# Shaping a Nanobody Interface with a PemK Family Protein

The starting design was a 126-residue nanobody that rested its CDR2 and CDR3 loops against the strands and adjoining loops of a bacterial PemK family protein. All structures and outcomes here were computed, and none was tested experimentally.

Target sequence: MIPLTLSRGDVVLTRFPFTDLMGSSLRPAVVVSQGQVGQDIVLVAVSSVVRGSLVPTDYSIDITHPEFALTGLRVTSVLRMHKLAAVERSVVVRRLGRLGPRLQAEVDRLLCAVLGL

Starting nanobody: QVQLVESGGGLVQAGGSLRLSCAVSGRTSETNAAGWFRQAPGKEREFVATIEWRDGFALYADSVKGRFTISRDTAKNMVFLQMNSLKIEDTALYYCAVNTKGGYDGLDRPSEYDYWGQGTQVTVSS

The two are predicted to dock like this:
């Protein structure tokens, strides 16, 4: 198997754990960890289906966003900054695309807010 | 709106092969992904394989990787499942399903599929 090379800002399709840790589902995510290629990465969940209220750190990537096409997403989607997971890179199924500079800047800002930095 | 008809099921000895077909008709222009799910008696419906309609990228349950191959023919609106090296544990009612919602969320989950066939029985004997 050829290793998938992933870097910060990549938009990926992955098995993403449920918050109760009793399973996972396939969903898009953004790689937010930085550094050398290793076994583990940190992901932020992406969802096109949001049940319940959005929170202040959610970011909606509208299909009309100038950088939307770079992401490889196909419908308006929400970055759920508070839904972070560390996973082994092998659970990532494929790369869909990557964040452009405007979206990366929003992710950086909102991650700091989520983490109190 | 969308109609799905499965065929190709039957009785086969362990180690054998079957090829399932699914004809997709009706308003097919919104097809985002097509998948195969299966249900054994007394069990929940489980994911087998899915294929993204536009790109042809296939995803498989761990239990069938290397033995099953999903494919699609976008010109004929057909979805196929080639099942090789069949095991007794593969015995189930096999359903074809289509997602028209347009995203990547939960393509391995039955709840994300809008349209379903009535199923075709696969029975693997020792």

Numbering runs sequentially along each chain. In CDR2, Glu52 and Asp55 formed salt bridges with target Arg74 and Arg94, while Phe57 and Leu59 covered target Val93. CDR3 set Tyr104 among target Leu13, Pro28, Arg74 and Leu96, then ran alongside target Leu26. Each mutant was made from, and compared with, the best design so far, called the reference.

## CDR2 and the approach to target Val75

The first mutant combined F57K and G102S. Phe57 had rested on target Val93 and Arg94, and Gly102 had grazed target Val75. The pair was predicted to be strongly deleterious, and no reliable pose emerged. Lysine may have been repelled by target Arg94, although serine could also have contributed.

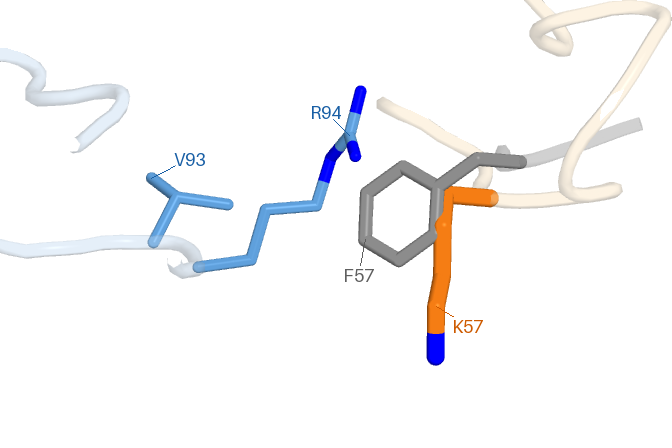
F57K beside target Val93 and Arg94, with the old side chain gray, the new one orange and target residues blue. These views use one predicted model apiece and draw its polar contacts as dashes; the text follows the consensus of the predictions, so the two can differ.

R54Y and Y104D replaced an arginine lying near the like-charged target Arg74 and a tyrosine that hydrogen-bonded to that residue and the target Gly72 backbone. This mutant was expected to be a far weaker binder. Its placement was uncertain, but aspartate probably suited the tyrosine's largely nonpolar surroundings poorly.

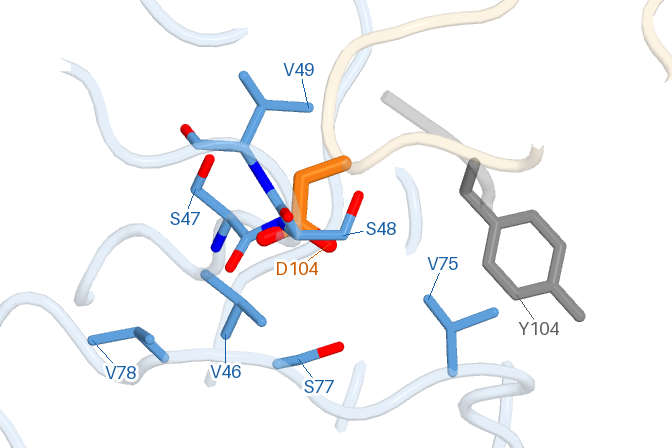
Y104D laid onto the reference pose, with target Ser47, Ser48, Val49 and Val75.

R54S and G102P revisited the positions facing target Arg74 and Val75. The combination was computed to be favorable and became the reference. Ser54 hydrogen-bonded to target Arg74, Pro102 settled against target Val75, and Leu59 gained contact with target Leu13. Relieved repulsion and a stiffer loop were both plausible causes.

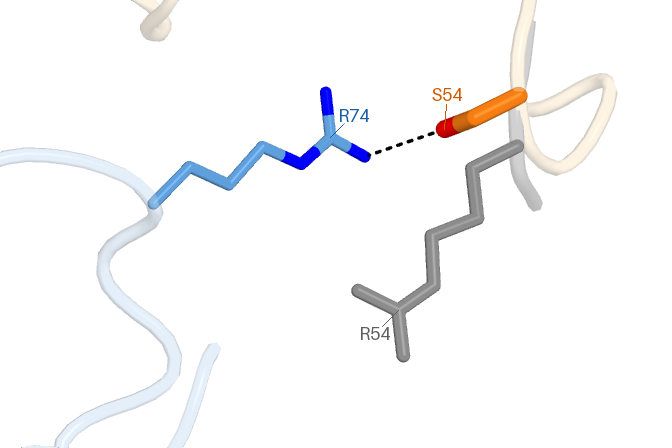
R54S beside target Arg74.

## The aromatic contacts and the CDR3 aspartates

Y104T and D105T altered the tyrosine lying against target Leu13 and Leu96 and the aspartate hydrogen-bonded to target Ser47 and the Ser48 backbone. A much weaker binder was expected, with no dependable pose. Threonine probably could not reproduce the ring's reach or the carboxylate's bonding.

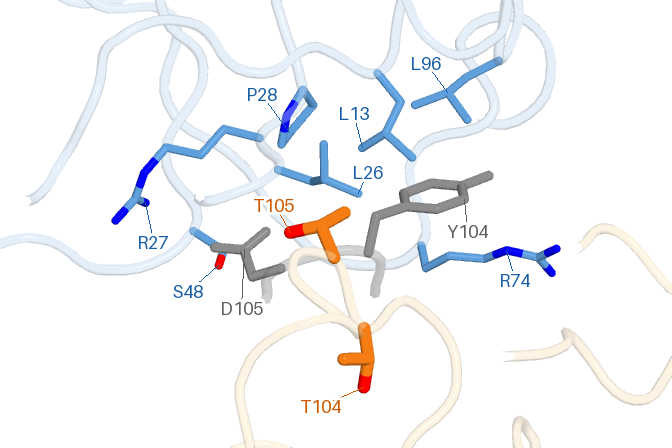
Y104T and D105T with target Leu13, Arg27, Ser48, Arg74 and Leu96.

F57Y added a hydroxyl to the ring on target Val93 and Arg94, while P102V replaced the proline on target Val75. Together they were computed to be highly unfavorable. No trustworthy contacts were available to distinguish a poorly accommodated hydroxyl from a loosened loop.

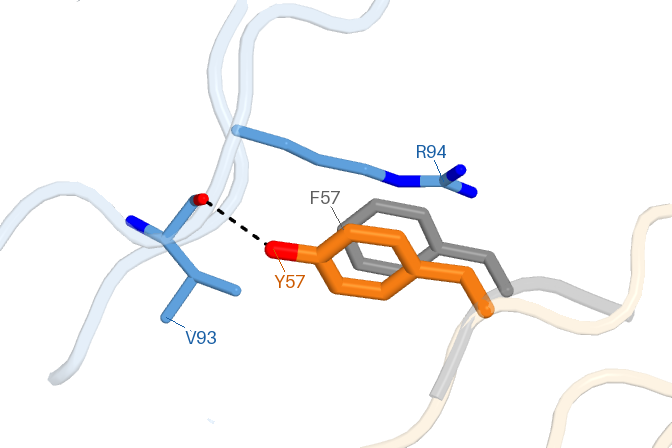
F57Y beside target Val93 and Arg94.

D105E and D108E lengthened the aspartates touching target Ser47 and Ser48, and target Ser25 and Leu26, respectively. The change was predicted to be deleterious. Glu105 still bonded to target Ser48, and Glu108 gained a salt bridge with target Arg15 but lost the hydrogen bond to the target Leu26 backbone. Binder Leu59 and Arg109 also lost packing, suggesting that the longer acids disturbed a close fit.

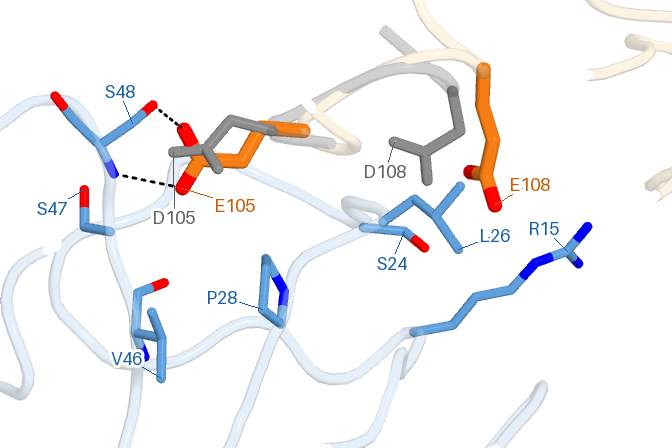
D105E and D108E with target Arg15, Leu26, Ser47 and Ser48.

In the P102R and G103F mutant, the replaced proline had leaned on target Val75 and the glycine had only brushed it. The pair was predicted to be severely deleterious, and the mutant could not be placed reliably. Losing proline's rigidity was one possible cause.

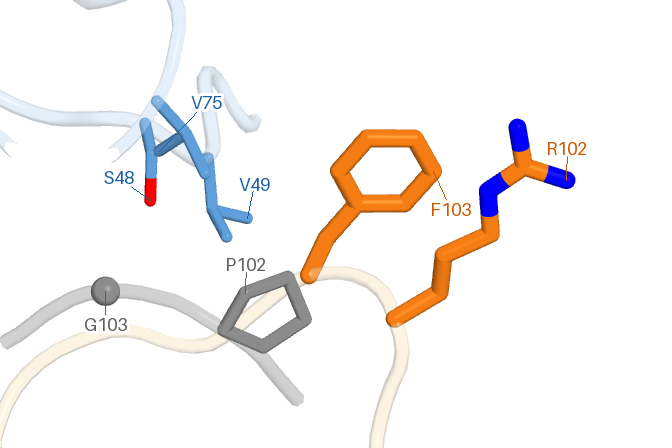
P102R and G103F laid onto the reference pose, with target Ser48, Val49 and Val75.

F57L and L59M exchanged hydrophobic residues that shared target Val93 and also touched target Arg94 and Leu13, respectively. The mutant was expected to be a weaker binder. Met59 kept its partners, but Leu57 no longer reached target Val93. Asp55 lost its salt bridge to target Arg94, while Asp105 gained one to target Arg27. Leucine perhaps covered this surface less well than phenylalanine.

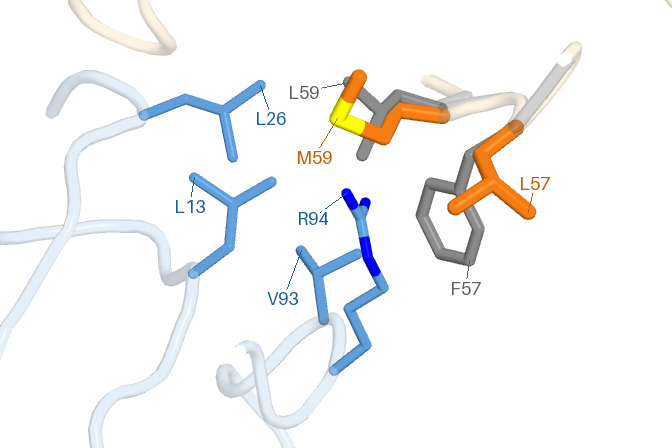
F57L and L59M with target Leu13, Leu26, Val93 and Arg94.

## Along the target Leu26 strand

L107V changed a residue in marginal contact with target Leu26, and D108E changed one bonded to the backbone of the same target leucine. The result was computed to be very unfavorable, without a credible pose. Valine's branching or glutamate's length may have distorted this stretch of CDR3.

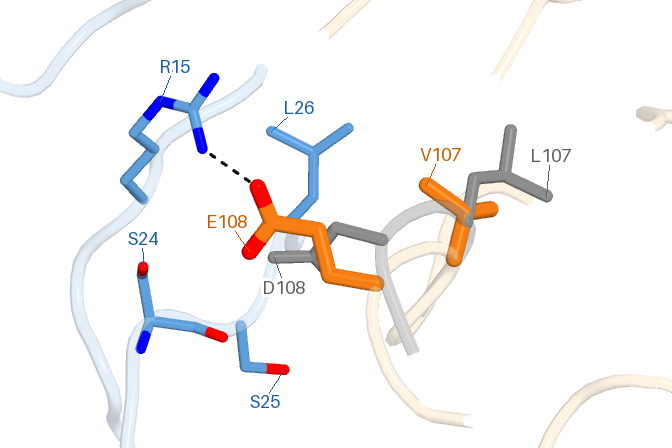
L107V and D108E with target Arg15, Ser24, Ser25 and Leu26.

Next, F57Y was paired with D105S, affecting the ring on target Val93 and Arg94 and the acid at target Ser47 and Ser48. A far weaker binder was expected, and its pose remained unresolved. Tyr57 had now appeared in two poor mutants, which cast suspicion on the hydroxyl without isolating it.

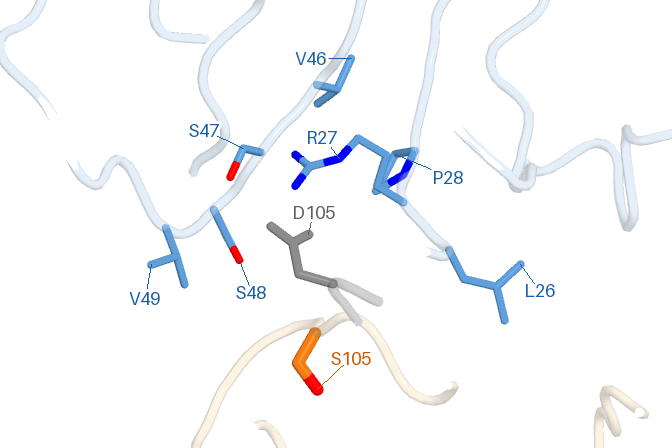
D105S laid onto the reference pose, with target Arg27, Ser47 and Ser48.

D105E extended the same acid, while G106A added a methyl group where the binder backbone hydrogen-bonded to that of target Leu26. The mutations were predicted to be strongly deleterious, leaving no convincing pose. Because an earlier Glu105 mutant had kept its pose, crowding by alanine seemed a reasonable explanation.

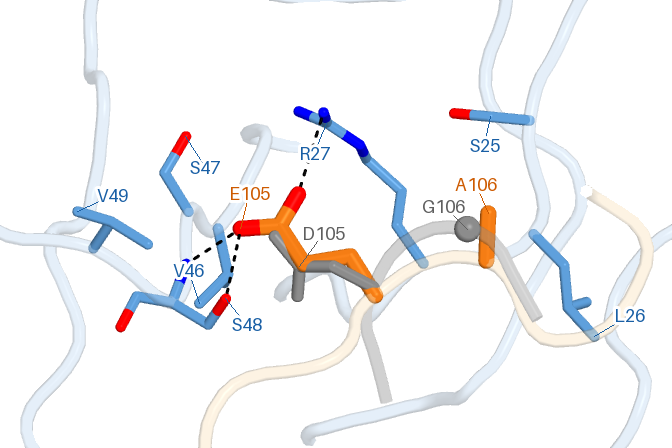
D105E and G106A with target Leu26, Arg27, Ser47 and Ser48.

## Around target Arg74, Arg94 and Val49

Y104R replaced the ring among target Leu13, Pro28, Arg74 and Leu96, and R109I replaced a side chain on target Phe18 and Ser25. This pair was computed to be unfavorable. Ile109 retained only target Ser25. Arg104 kept the bond to target Gly72 but lost target Leu13 and Pro28, and its charge was probably unwelcome near target Arg74 and Arg94.

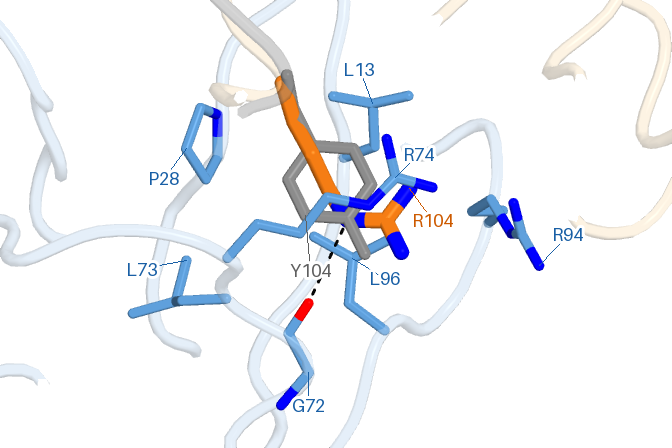
Y104R with target Leu13, Gly72, Arg74, Arg94 and Leu96.

E52I removed the acid paired with target Arg74 and Arg94, and G103Y added a ring where glycine had skimmed target Val75. The mutant was expected to be a stronger binder and became the reference. Ile52 scarcely reached target Arg94, whereas Tyr103 lay against target Ser48 and Val49. Asp105 traded its hydrogen bond to target Ser47 for a salt bridge with target Arg27 and packing on target Ser48, and Tyr104 lost its hydrogen bonds. The new contacts may have outweighed the losses, but neither mutation could be credited alone.

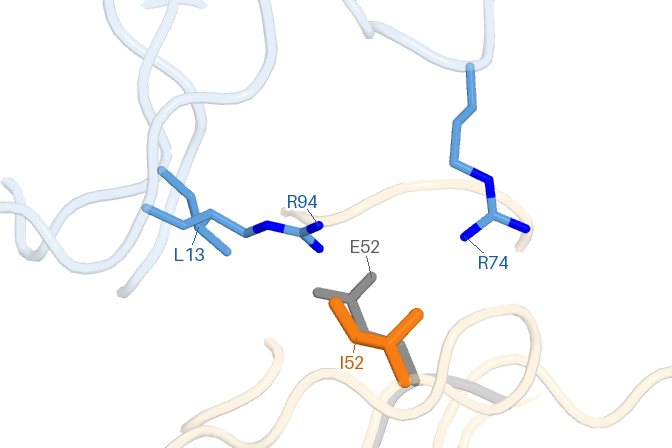
E52I with target Leu13, Arg74 and Arg94.

F57G removed the ring covering target Val93 and Arg94, and D108E lengthened the acid beside target Ser25 and Leu26. The combination was computed to be strongly unfavorable, and its placement was uncertain. Glycine probably left target Val93 partly uncovered, although the longer acid may have shared the blame.

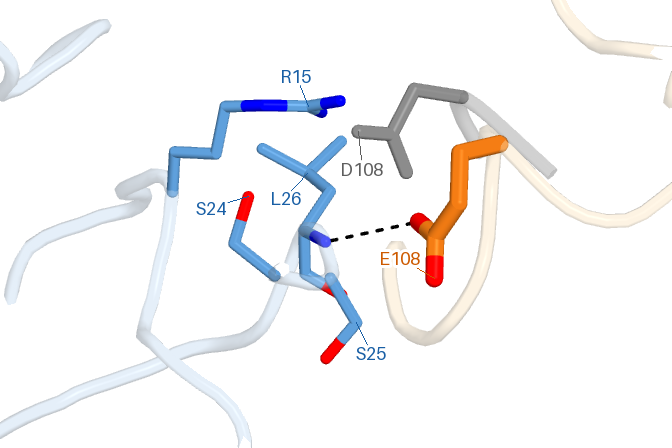
D108E with target Arg15, Ser24, Ser25 and Leu26.

N32Q lengthened a CDR1 residue hydrogen-bonded to target Arg74, and Y103F removed the hydroxyl from the ring on target Ser48 and Val49. The pair was predicted to be highly deleterious. With no reliable pose, contacts could not explain so large an effect from such conservative changes.

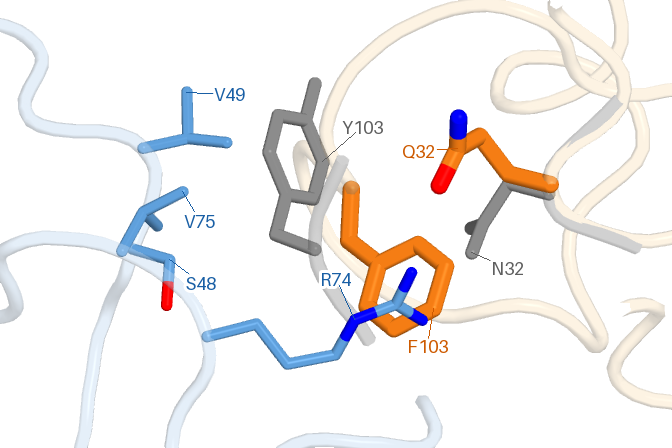
N32Q and Y103F laid onto the reference pose, with target Ser48, Val49, Arg74 and Val75.

F57Q and Y104V replaced one ring on target Val93 and Arg94 and another on target Leu13, Arg74 and Leu96. This mutant was expected to be a much weaker binder. It adopted a different pose, in which Gln57 grazed target Arg15 and Val104 met target Leu26 through packing and a backbone hydrogen bond. The two rings had probably helped to hold the earlier orientation.

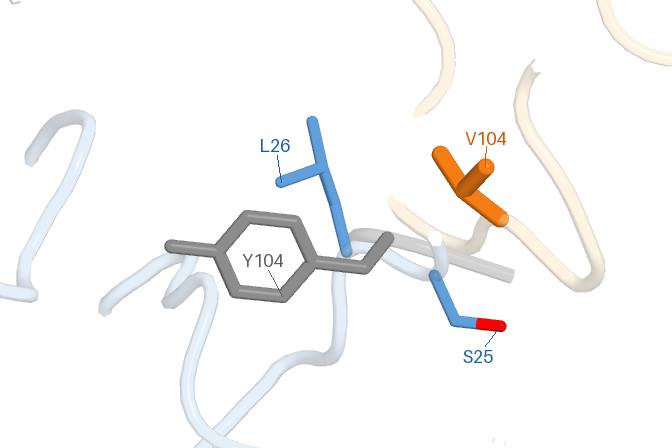
Y104V beside target Ser25 and Leu26, with the reference binder laid onto the mutant's pose.

## The interface as a whole

The best design carried E52I, R54S, G102P and G103Y. It was expected to be a far stronger binder than the starting nanobody, and its interface was predicted with confidence.

Final nanobody: QVQLVESGGGLVQAGGSLRLSCAVSGRTSETNAAGWFRQAPGKEREFVATIIWSDGFALYADSVKGRFTISRDTAKNMVFLQMNSLKIEDTALYYCAVNTKPYYDGLDRPSEYDYWGQGTQVTVSS

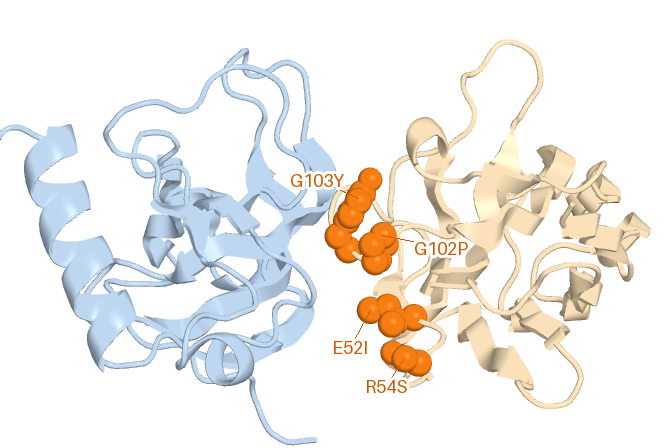
The final complex, with the target pale blue, the binder pale orange and the side chains that differ from the start as orange spheres.

Because mutations always came in pairs, preferences at single positions remained inferences. The predictions favored two aromatic anchors: Phe57 on target Val93 and Arg94, supported by Leu59, and Tyr104 on target Leu13, Arg74 and Leu96. They also favored proline at binder position 102 against target Val75 and tyrosine at 103 against target Ser48 and Val49. The next stretch of CDR3 fared best with compact residues, namely Asp105 at target Arg27 and Ser48, and Gly106 and Asp108 bonded to the target Leu26 backbone. Small, neutral polar residues at 32 and 54 suited the surroundings of target Arg74, and Asp55 paired with target Arg94, while an acid at 52 appeared dispensable.

The predictions disfavored mutants that put positive charge near target Arg74 and Arg94, replaced either aromatic anchor or Pro102, lengthened the CDR3 aspartates, or added a side chain at binder position 106.